# Fitting a helical minibinder to a Streptomyces SMI1/KNR4 protein

A phenylalanine in a long, proline-rich loop marked one end of the site on this Streptomyces SMI1/KNR4 family protein. From there, a largely hydrophobic surface ran along the loop and across neighbouring helices.

Target sequence: MRIREYLSETPVGLFPIPRLHTPAGQEEVVALEQRSGQPLEPHYREFLSLTDGVDGFYLTMPIFGCKDWQEGGRAFSALRFLEALRESDTPVDVGLSEDIGLFPISVSQDGSQGIFMLNATDMLPERFWWVGEGSSSFFGTFGDLLTYAIDPRSYTPRETMD

Starting binder, 76 residues: MEMDFAALLAFLLREGGENLSDRTQRFLREAAKEFEEVEEELEEVDDEDDEERREEIRFRMNMILLEAILPLIKRA

This is the structural model for those sequences.
């Protein structure tokens, strides 16, 4: 989305100063895989080896790194959104099973949107789900997610899995 | 610990530069230069009434970051 269009539709001051983080170490990535209960999606895993998350990915939404799940880390705030999402009809309405594995990799500051890595054992072709504020978008890889965030016209996500 | 964007790009070019085309390497060096220039623009905006300009600069910084990272993760 071009900034001029964005500013005409969105309150001023939503972009944080963009920040990269020290690359995640191998031990930190293994710990994150254990927390998620699965191997990380390969593009997301590579991303963490370059930077342990990023601030300013999209509006108030960061991409979580390994350190965001340590004690006092910001990623735990996404669990509230996940809980609300599980209690809603939204996953079933977009063609996901009620017990689909969802591991949060982002949440907006106001808790209105989230991005999840889907569990690989569910055998879905898409591995990422960006959901909230009446929208649903599925992405094949973390690279597809980034491609879309950079230029929505360069990637057309599916809205449902039916 | 946070890391300066130019330092991160220099690190990434050192770690993976031999697998990147000359065009890609040139693109990443230009992205680092552009990011530094845009960062200086943000530091020089002192007019509180120019919030649109601040948001534009931050948006450009975000796009430069994501555009630099994308080709690097896709080679995995």
């Amino acid at each position: 989305m071009r900034i001029r269009e964005y500013l005409s539709e969105t309150p001023v001051g939503l972009f944080p100063i963009p920040r990269l983080h020290t690359p995640a170490g191998q031990e930190e990535v293994v710990a994150l895989e254990q927390r998620s209960g699965q191997p990380l999606e390969p593009h997301y895993r590579e991303f963490l080896s370059l930077t342990d998350g990023v601030d300013g990915f999209y509006l108030t939404m960061p991409i979580f790194g390994c350190k965001d799940w340590q004690e006092g880390g910001r990623a735990f705030s996404a669990l509230r959104f996940l809980e609300a999402l599980r209690e809603s009809d939204t996953p079933v309405d977009v063609g996901l099973s009620e017990d689909i594995g969802l591991f949060p990799i982002s949440v907006s500051q106001d808790g209105s949107q989230g991005i999840f890595m889907l569990n690989a054992t569910d055998m879905l072709p898409e591995r990422f789900w960006w959901v909230g504020e009446g929208s649903s978008s599925f992405f094949g890889t973390f690279g597809d997610l980034l491609t879309y965030a950079i230029d929505p016209r360069s990637y057309t996500p599916r809205e449902t899995m039916d | 610990m946070e890391m300066d964007f130019a330092a991160l790009l220099a690190f990434l070019l050192r770690e993976g530069g031999e697998n990147l085309s000359d065009r890609t390497q040139r693109f990443l060096r230009e992205a680092a230069k552009e990011f530094e220039e845009v960062e200086e623009e943000l530091e020089e905006v002192d007019d509180e009434d120019d919030e649109e300009r601040r948001e534009e600069i931050r948006f450009r910084m975000n796009m430069i970051l994501l555009e630099a990272i994308l080709p690097l993760i896709k080679r995995a």

The binder's third helix made most of the contacts, reaching from target F15 to target E46, while its N-terminus and first helix lay against target R19, L20, T22 and L50. All structures and binding effects here were computed, and none should be taken as an experimental result. Mutated positions always belong to the binder.

## Round 1: E52M + E67L

E52 had no steady target contact, and E67 lay against target I150. The pair was predicted to impair binding, so the starting design remained the running best. No reliable pose emerged. Trading charges for hydrophobic groups might have disturbed the helix's polar surface, but that is a guess.

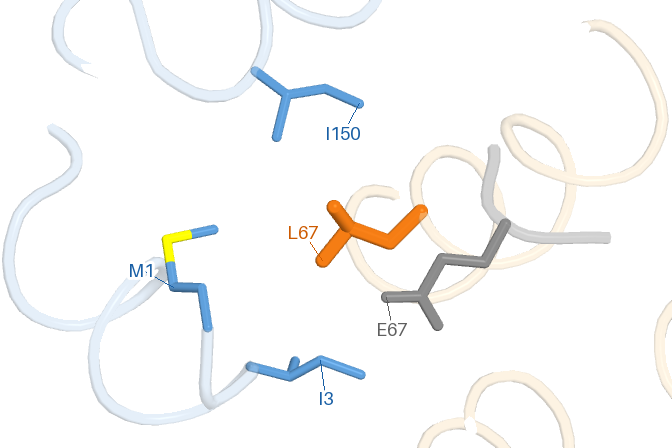
E67L near target M1, I3 and I150, with the old side chain gray, the new one orange and target residues blue. In every panel, a dashed line is a polar contact in that particular model; some don't hold up in repeat predictions, and the text doesn't count them.

## Round 2: F59H

F59 rested on target F15. Histidine here gave a better predicted binder, which became the running best. H59 kept that contact, and binder R54 gained a salt bridge to target E9 and a hydrogen bond to the target Y6 backbone, although binder R58 and N62 lost hydrogen bonds. The smaller, polar ring perhaps let the helix settle differently.

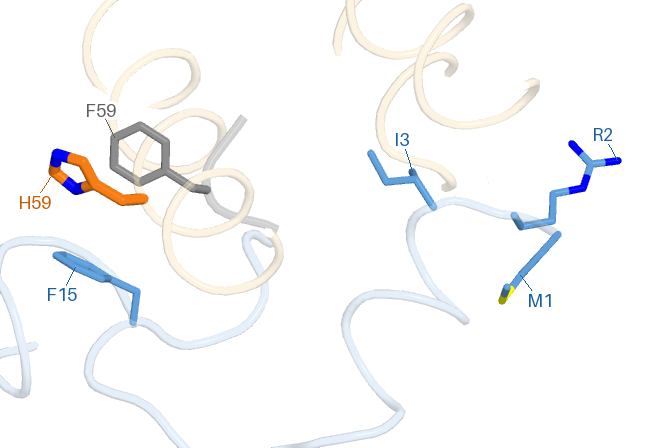
F59H with target M1, R2, I3 and F15.

## Round 3: M3W + D50L + I73W

The M3 backbone hydrogen-bonded to target R4, D50 grazed target Y6, and I73 sat among target H43, E46, F47 and F142. Predicted affinity decreased sharply, and the mutations were dropped. The complex could not be placed with confidence. Tryptophan may have overfilled the space around position 73, though the other mutations could also have contributed.

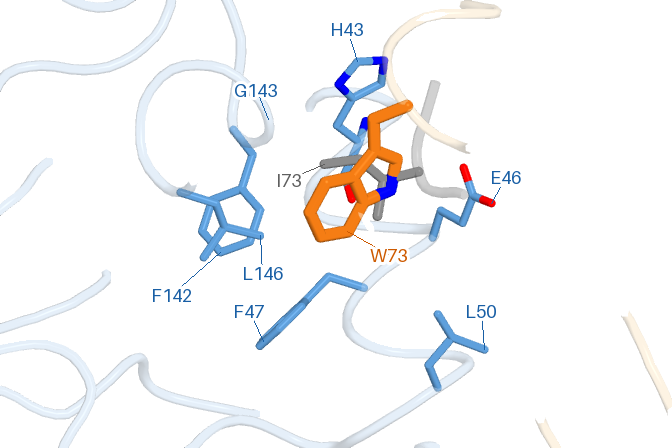
I73W among target H43, E46, F47 and F142.

## Round 4: N62A + L66N

N62 hydrogen-bonded to the target P16 backbone and touched target P18 and G56, while L66 covered target F57 and I150. This variant underperformed badly in silico and was discarded. With no dependable pose, the contacts could not explain the loss or assign it to either mutation.

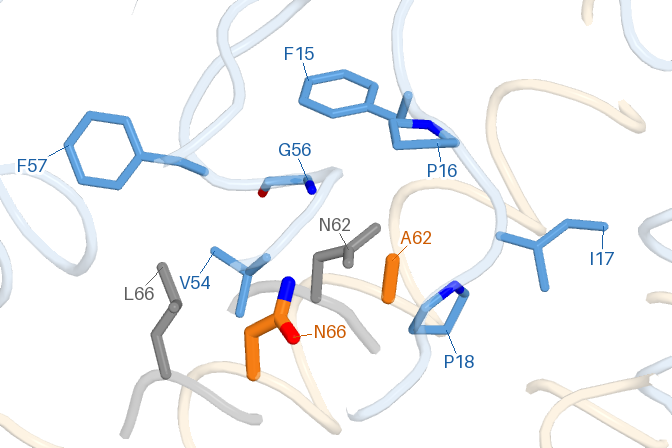
N62A + L66N laid onto the earlier design's pose, near target P16, P18, G56 and F57.

## Round 5: F35L + D50W + E55F

F35 made no lasting target contact, and D50 only brushed target Y6. E55 touched target G13 and F15 and hydrogen-bonded to the target L14 backbone. The result was a much poorer predicted binder and was set aside. L35 and W50 made no steady contacts, F55 retained only target F15, and binder R54 lost its polar links. Phenylalanine cannot replace a side-chain hydrogen bond, which plausibly contributed.

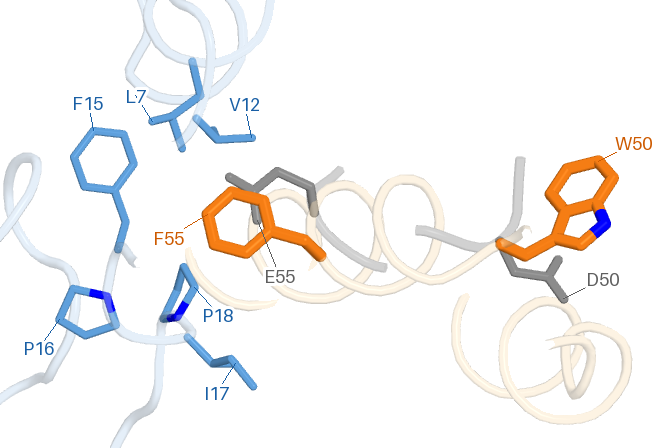
E55F + D50W near target L7, V12 and F15, with the old binder laid onto the new pose.

## Round 6: F35L + L70Y

F35 lay outside the interface, whereas L70 nestled against target G143, L146, T147 and I150. Together the mutations were predicted to impair binding severely, and neither was kept. The pose was uncertain. Tyrosine may have been too large for this close helix contact, but F35L, shared with round 5, might instead have weakened the binder's fold.

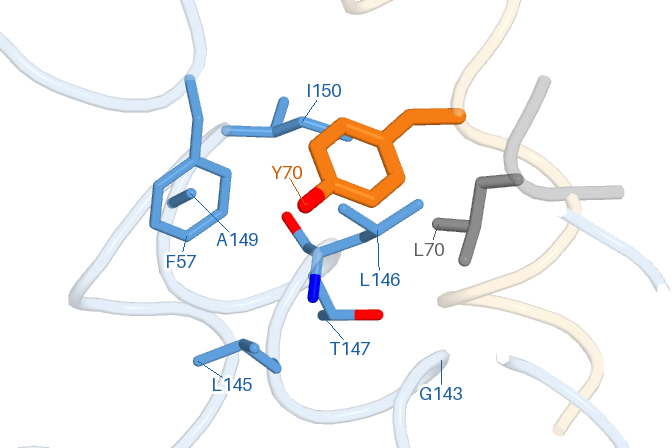
L70Y laid onto the earlier design's pose, beside target G143, L146, T147 and I150.

## Round 7: E51V + E55N + M63V

E51 hydrogen-bonded to target T10, E55 engaged target G13, L14 and F15, and M63 skimmed the area around target F57 and I150. Predicted affinity increased, making this the running best.

The pose shifted, bringing binder V51, R54 and R58 onto target L14, while V63 remained marginal. N55 contacted target L7, L14 and F15 and hydrogen-bonded to the target G13 and F15 backbones. An amide can both donate and accept hydrogen bonds, which probably suited this loop, though its contribution was not isolated.

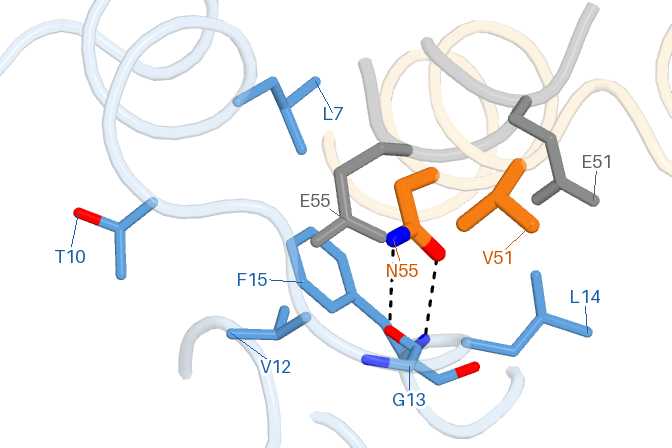
E55N + E51V beside target L7, T10, G13, L14 and F15.

## Round 8: N62L + L66V

N62 touched target P18 and hydrogen-bonded to the target G56 and F57 backbones; L66 contacted target F57 and I150. Predicted affinity was essentially unchanged, and the running best stood. L62 now covered target F57 and I150, and V66 met target L146 and I150. The new hydrophobic packing may have offset the lost hydrogen bonds and reduced contact with target L14.

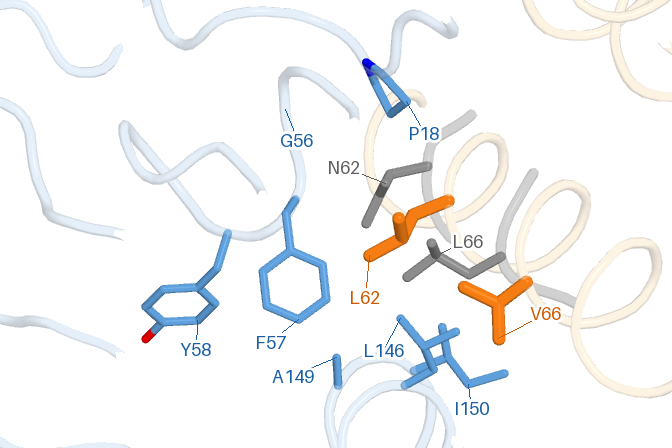
N62L + L66V near target P18, F57, L146 and I150.

## Round 9: N55Y + I73Q

N55 held the backbone of target G13 and F15, and I73 lay against target E46, F47 and F142. The variant was a far poorer predicted binder and went no further. No trustworthy pose was found. Losing either the compact amide or the hydrophobic contact might have been responsible.

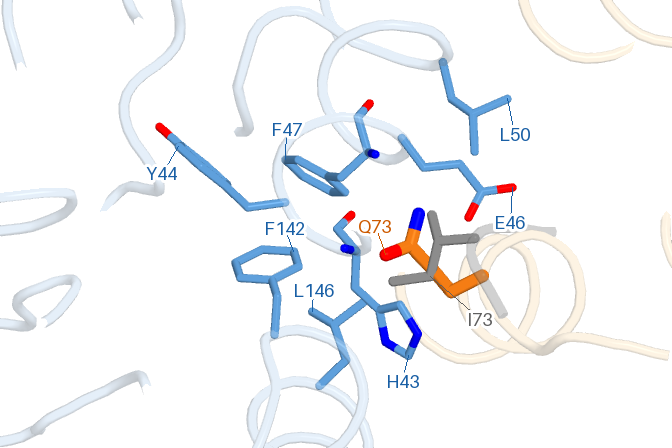
I73Q with target E46, F47 and F142.

## Round 10: M1F + N55S + H59Y

M1 paired backbone to backbone with target T22, N55 gripped the loop at target G13 and F15, and H59 now touched target I3. This combination underperformed in silico and was not retained. F1 only grazed target H21 and T22, and Y59 only grazed target A149 and I150. S55 kept just its packing with target F15, perhaps being too short for the hydrogen bonds.

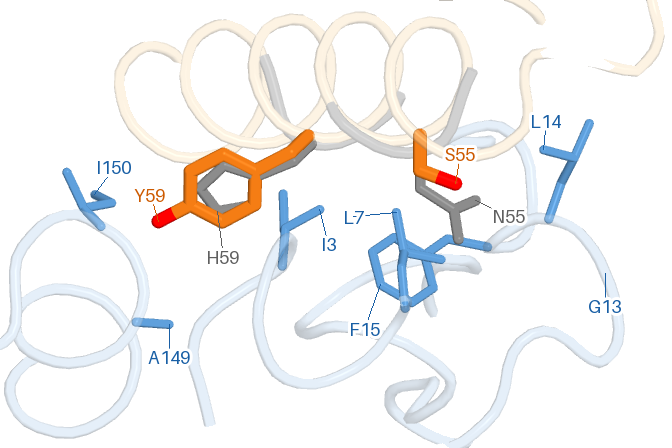
N55S + H59Y near target I3, G13, F15 and I150.

## Round 11: N62A + E67K

N62 hydrogen-bonded to the target G56 and F57 backbones beside target P18, and E67 touched target I150. The pair was predicted to improve binding and was carried forward. A62 still met target P18, K67 still met target I150, and binder E56 gained a salt bridge to target R4. The N62 hydrogen bonds were apparently dispensable here, and alanine's preference for helices may have helped.

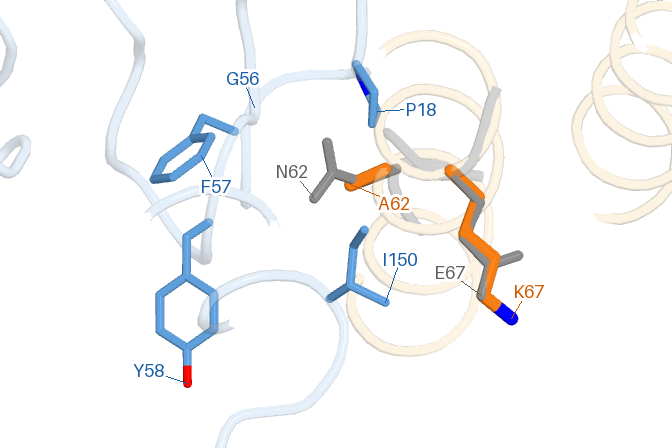
N62A + E67K near target P18, G56, F57 and I150.

## Round 12: N55E + A62L + I73Y

N55 bonded to the target loop backbone, A62 touched target P18, and I73 fitted among target H43, E46, F47 and F142. Predicted affinity decreased steeply, leaving the running best in place. E55 lost the hydrogen bonds, L62 added target F57, and Y73 left target F47 and F142 for target L50, G143 and L146. Since leucine at 62 had been tolerated in round 8, positions 55 and 73 were the likelier causes.

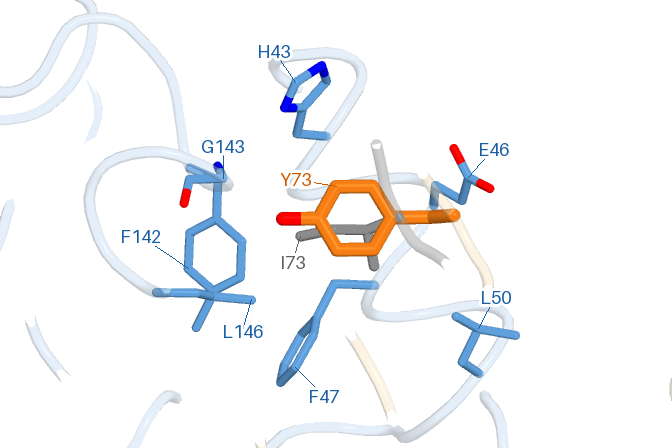
I73Y among target H43, E46, F47, L50 and L146.

## Round 13: M1Q + M61F

The M1 backbone hydrogen-bonded to target H21, and M61 rested on target P18. These mutations yielded a poorer predicted binder and were dropped. Q1 bonded to target T22 and F61 stayed on target P18, but binder F11 left target P23 and binder E56 lost its salt bridge. The rigid ring at 61 may have nudged the binder aside.

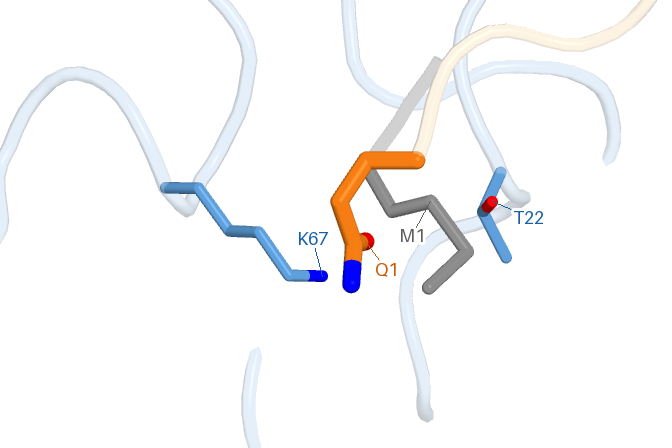
M1Q beside target T22 and K67.

## Round 14: M1S + L12V + G16R

M1 bonded through its backbone to target H21, L12 touched target L50, and G16 had no regular partner. The variant outperformed the running best in silico and replaced it. S1 hydrogen-bonded to target T22 through both backbone and side chain, and R16 formed a salt bridge with target E46. V12 drew back from target L50, which binder L8 now reached. The new polar links at the site's rim offered a plausible explanation.

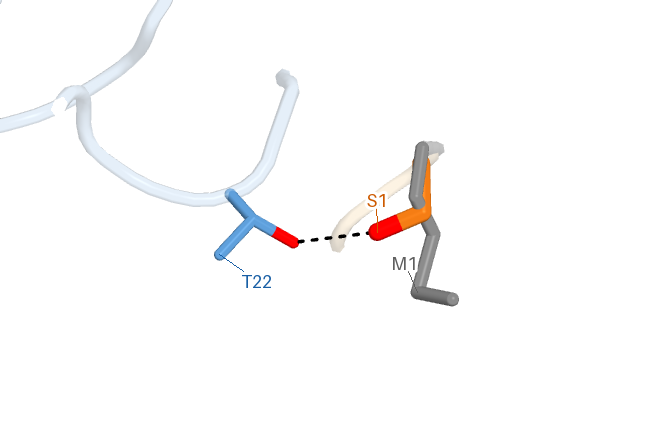
M1S beside target T22.

## Round 15: E2W + N55I + I73N

E2 lay against target R19, near the like charge of target D55. Binder N55 held the target loop backbone, and I73 contacted target F47 and F142. The set was predicted to impair binding greatly and was abandoned. No credible pose remained. Putting a hydrophobe at 55 and an amide at 73 probably mismatched both surroundings, and E2W may have added to the loss.

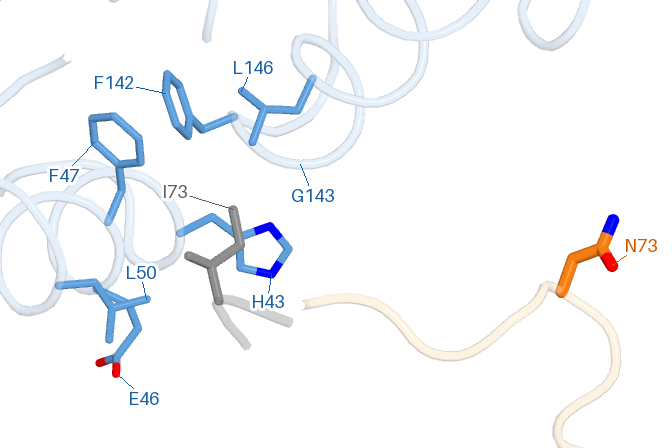
I73N laid onto the earlier design's pose, among target H43, E46, F47 and F142.

## Round 16: L8F + I69L

L8 touched target L20 and L50, while I69 reached only target F47. Predicted affinity increased, and both mutations were kept. F8 retained the same partners, L69 spread across target L20, F47, L50 and T51, and binder F11 joined in on target L50. Leucine branches farther from the backbone than isoleucine, which may have helped it fill this hydrophobic hollow.

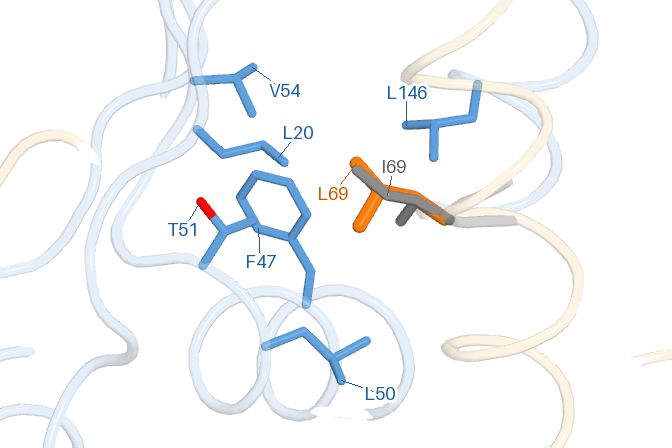
I69L with target L20, F47, L50 and T51.

## Round 17: E43A + L72V

E43 had no persistent target contact, and L72 leaned on target L50. The variant performed about equally in silico and was not adopted. A43 stayed out of the interface, and V72 still reached target L50, although binder F8 and L69 no longer did. Position 72 seemed to tolerate a smaller hydrophobe.

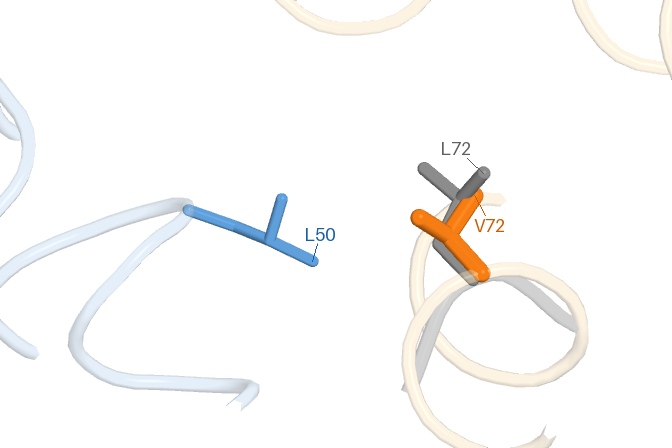
L72V beside target L50.

## Round 18: L66N + L72V

L66 covered target F57, A149 and I150, and L72 touched target L50. Predicted binding hardly changed, so the running best stayed. V72 kept its contact, while N66 packed against target F57, L146 and I150 and hydrogen-bonded to the target F57 backbone, possibly compensating for burial of its amide. N66 with A62 had fared badly in round 4, so the surrounding sequence apparently mattered.

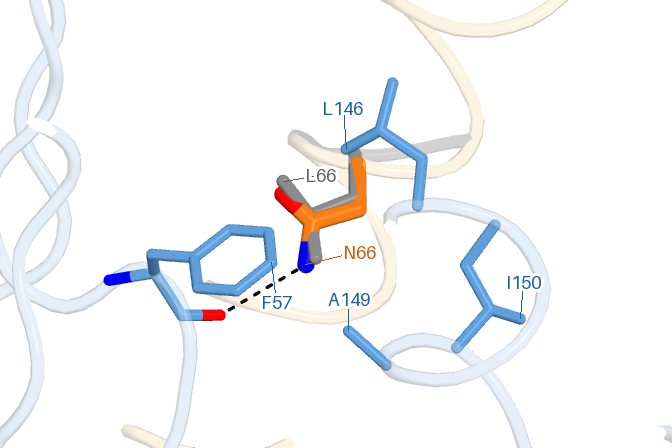
L66N with target F57, L146, A149 and I150.

## Round 19: E52V + L66N

E52 now touched target L7, and L66 lay on target F57, A149 and I150. This was a comparable predicted binder and did not displace the running best. V52 kept target L7, and N66 again bonded to the target F57 backbone. Binder E56 regained its salt bridge to target R4, perhaps balancing the contacts binder L69 lost with target L50 and T51.

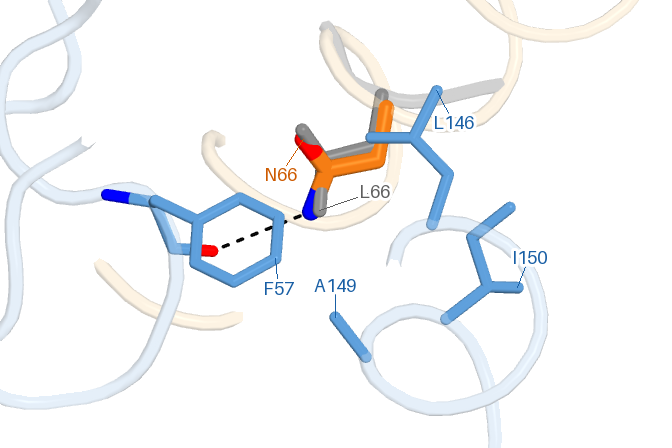
L66N against target F57, L146, A149 and I150.

## The best design and what the target wants

The round 16 design was the best overall, a far better predicted binder than the start, with a confidently modelled interface. It carried M1S + L8F + L12V + G16R + E51V + E55N + F59H + N62A + M63V + E67K + I69L.

Final sequence: SEMDFAAFLAFVLRERGENLSDRTQRFLREAAKEFEEVEEELEEVDDEDDVERRNEIRHRMAVILLKALLPLIKRA

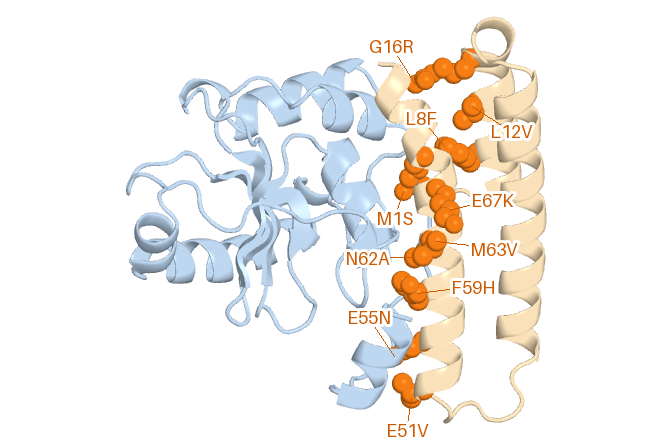
The final complex, with the target pale blue, the binder pale orange and side chains that differ from the start as orange spheres.

The predictions favored polar groups along the target's loop backbone: binder N55 and R58 bonding to target G13 and F15, with binder V51 covering target L14. Histidine was preferred to phenylalanine at binder position 59, the only mutation tested alone.

Across the middle, they favored hydrophobic packing: binder M61, A62 and L65 on target P18, binder F8 and L69 around target L20 and L50, binder L70 on target L146, and binder I73 against target F47 and F142. At the rim, the favored design paired binder S1 with target T22, binder E2 with target R19 and binder R16 with target E46.

Binder positions 62, 66 and 72 allowed some variation, depending on context. The predictions argued against replacing N55, putting aromatic or amide side chains at 73, and, more tentatively, enlarging L70, although each of these was tested only alongside other mutations.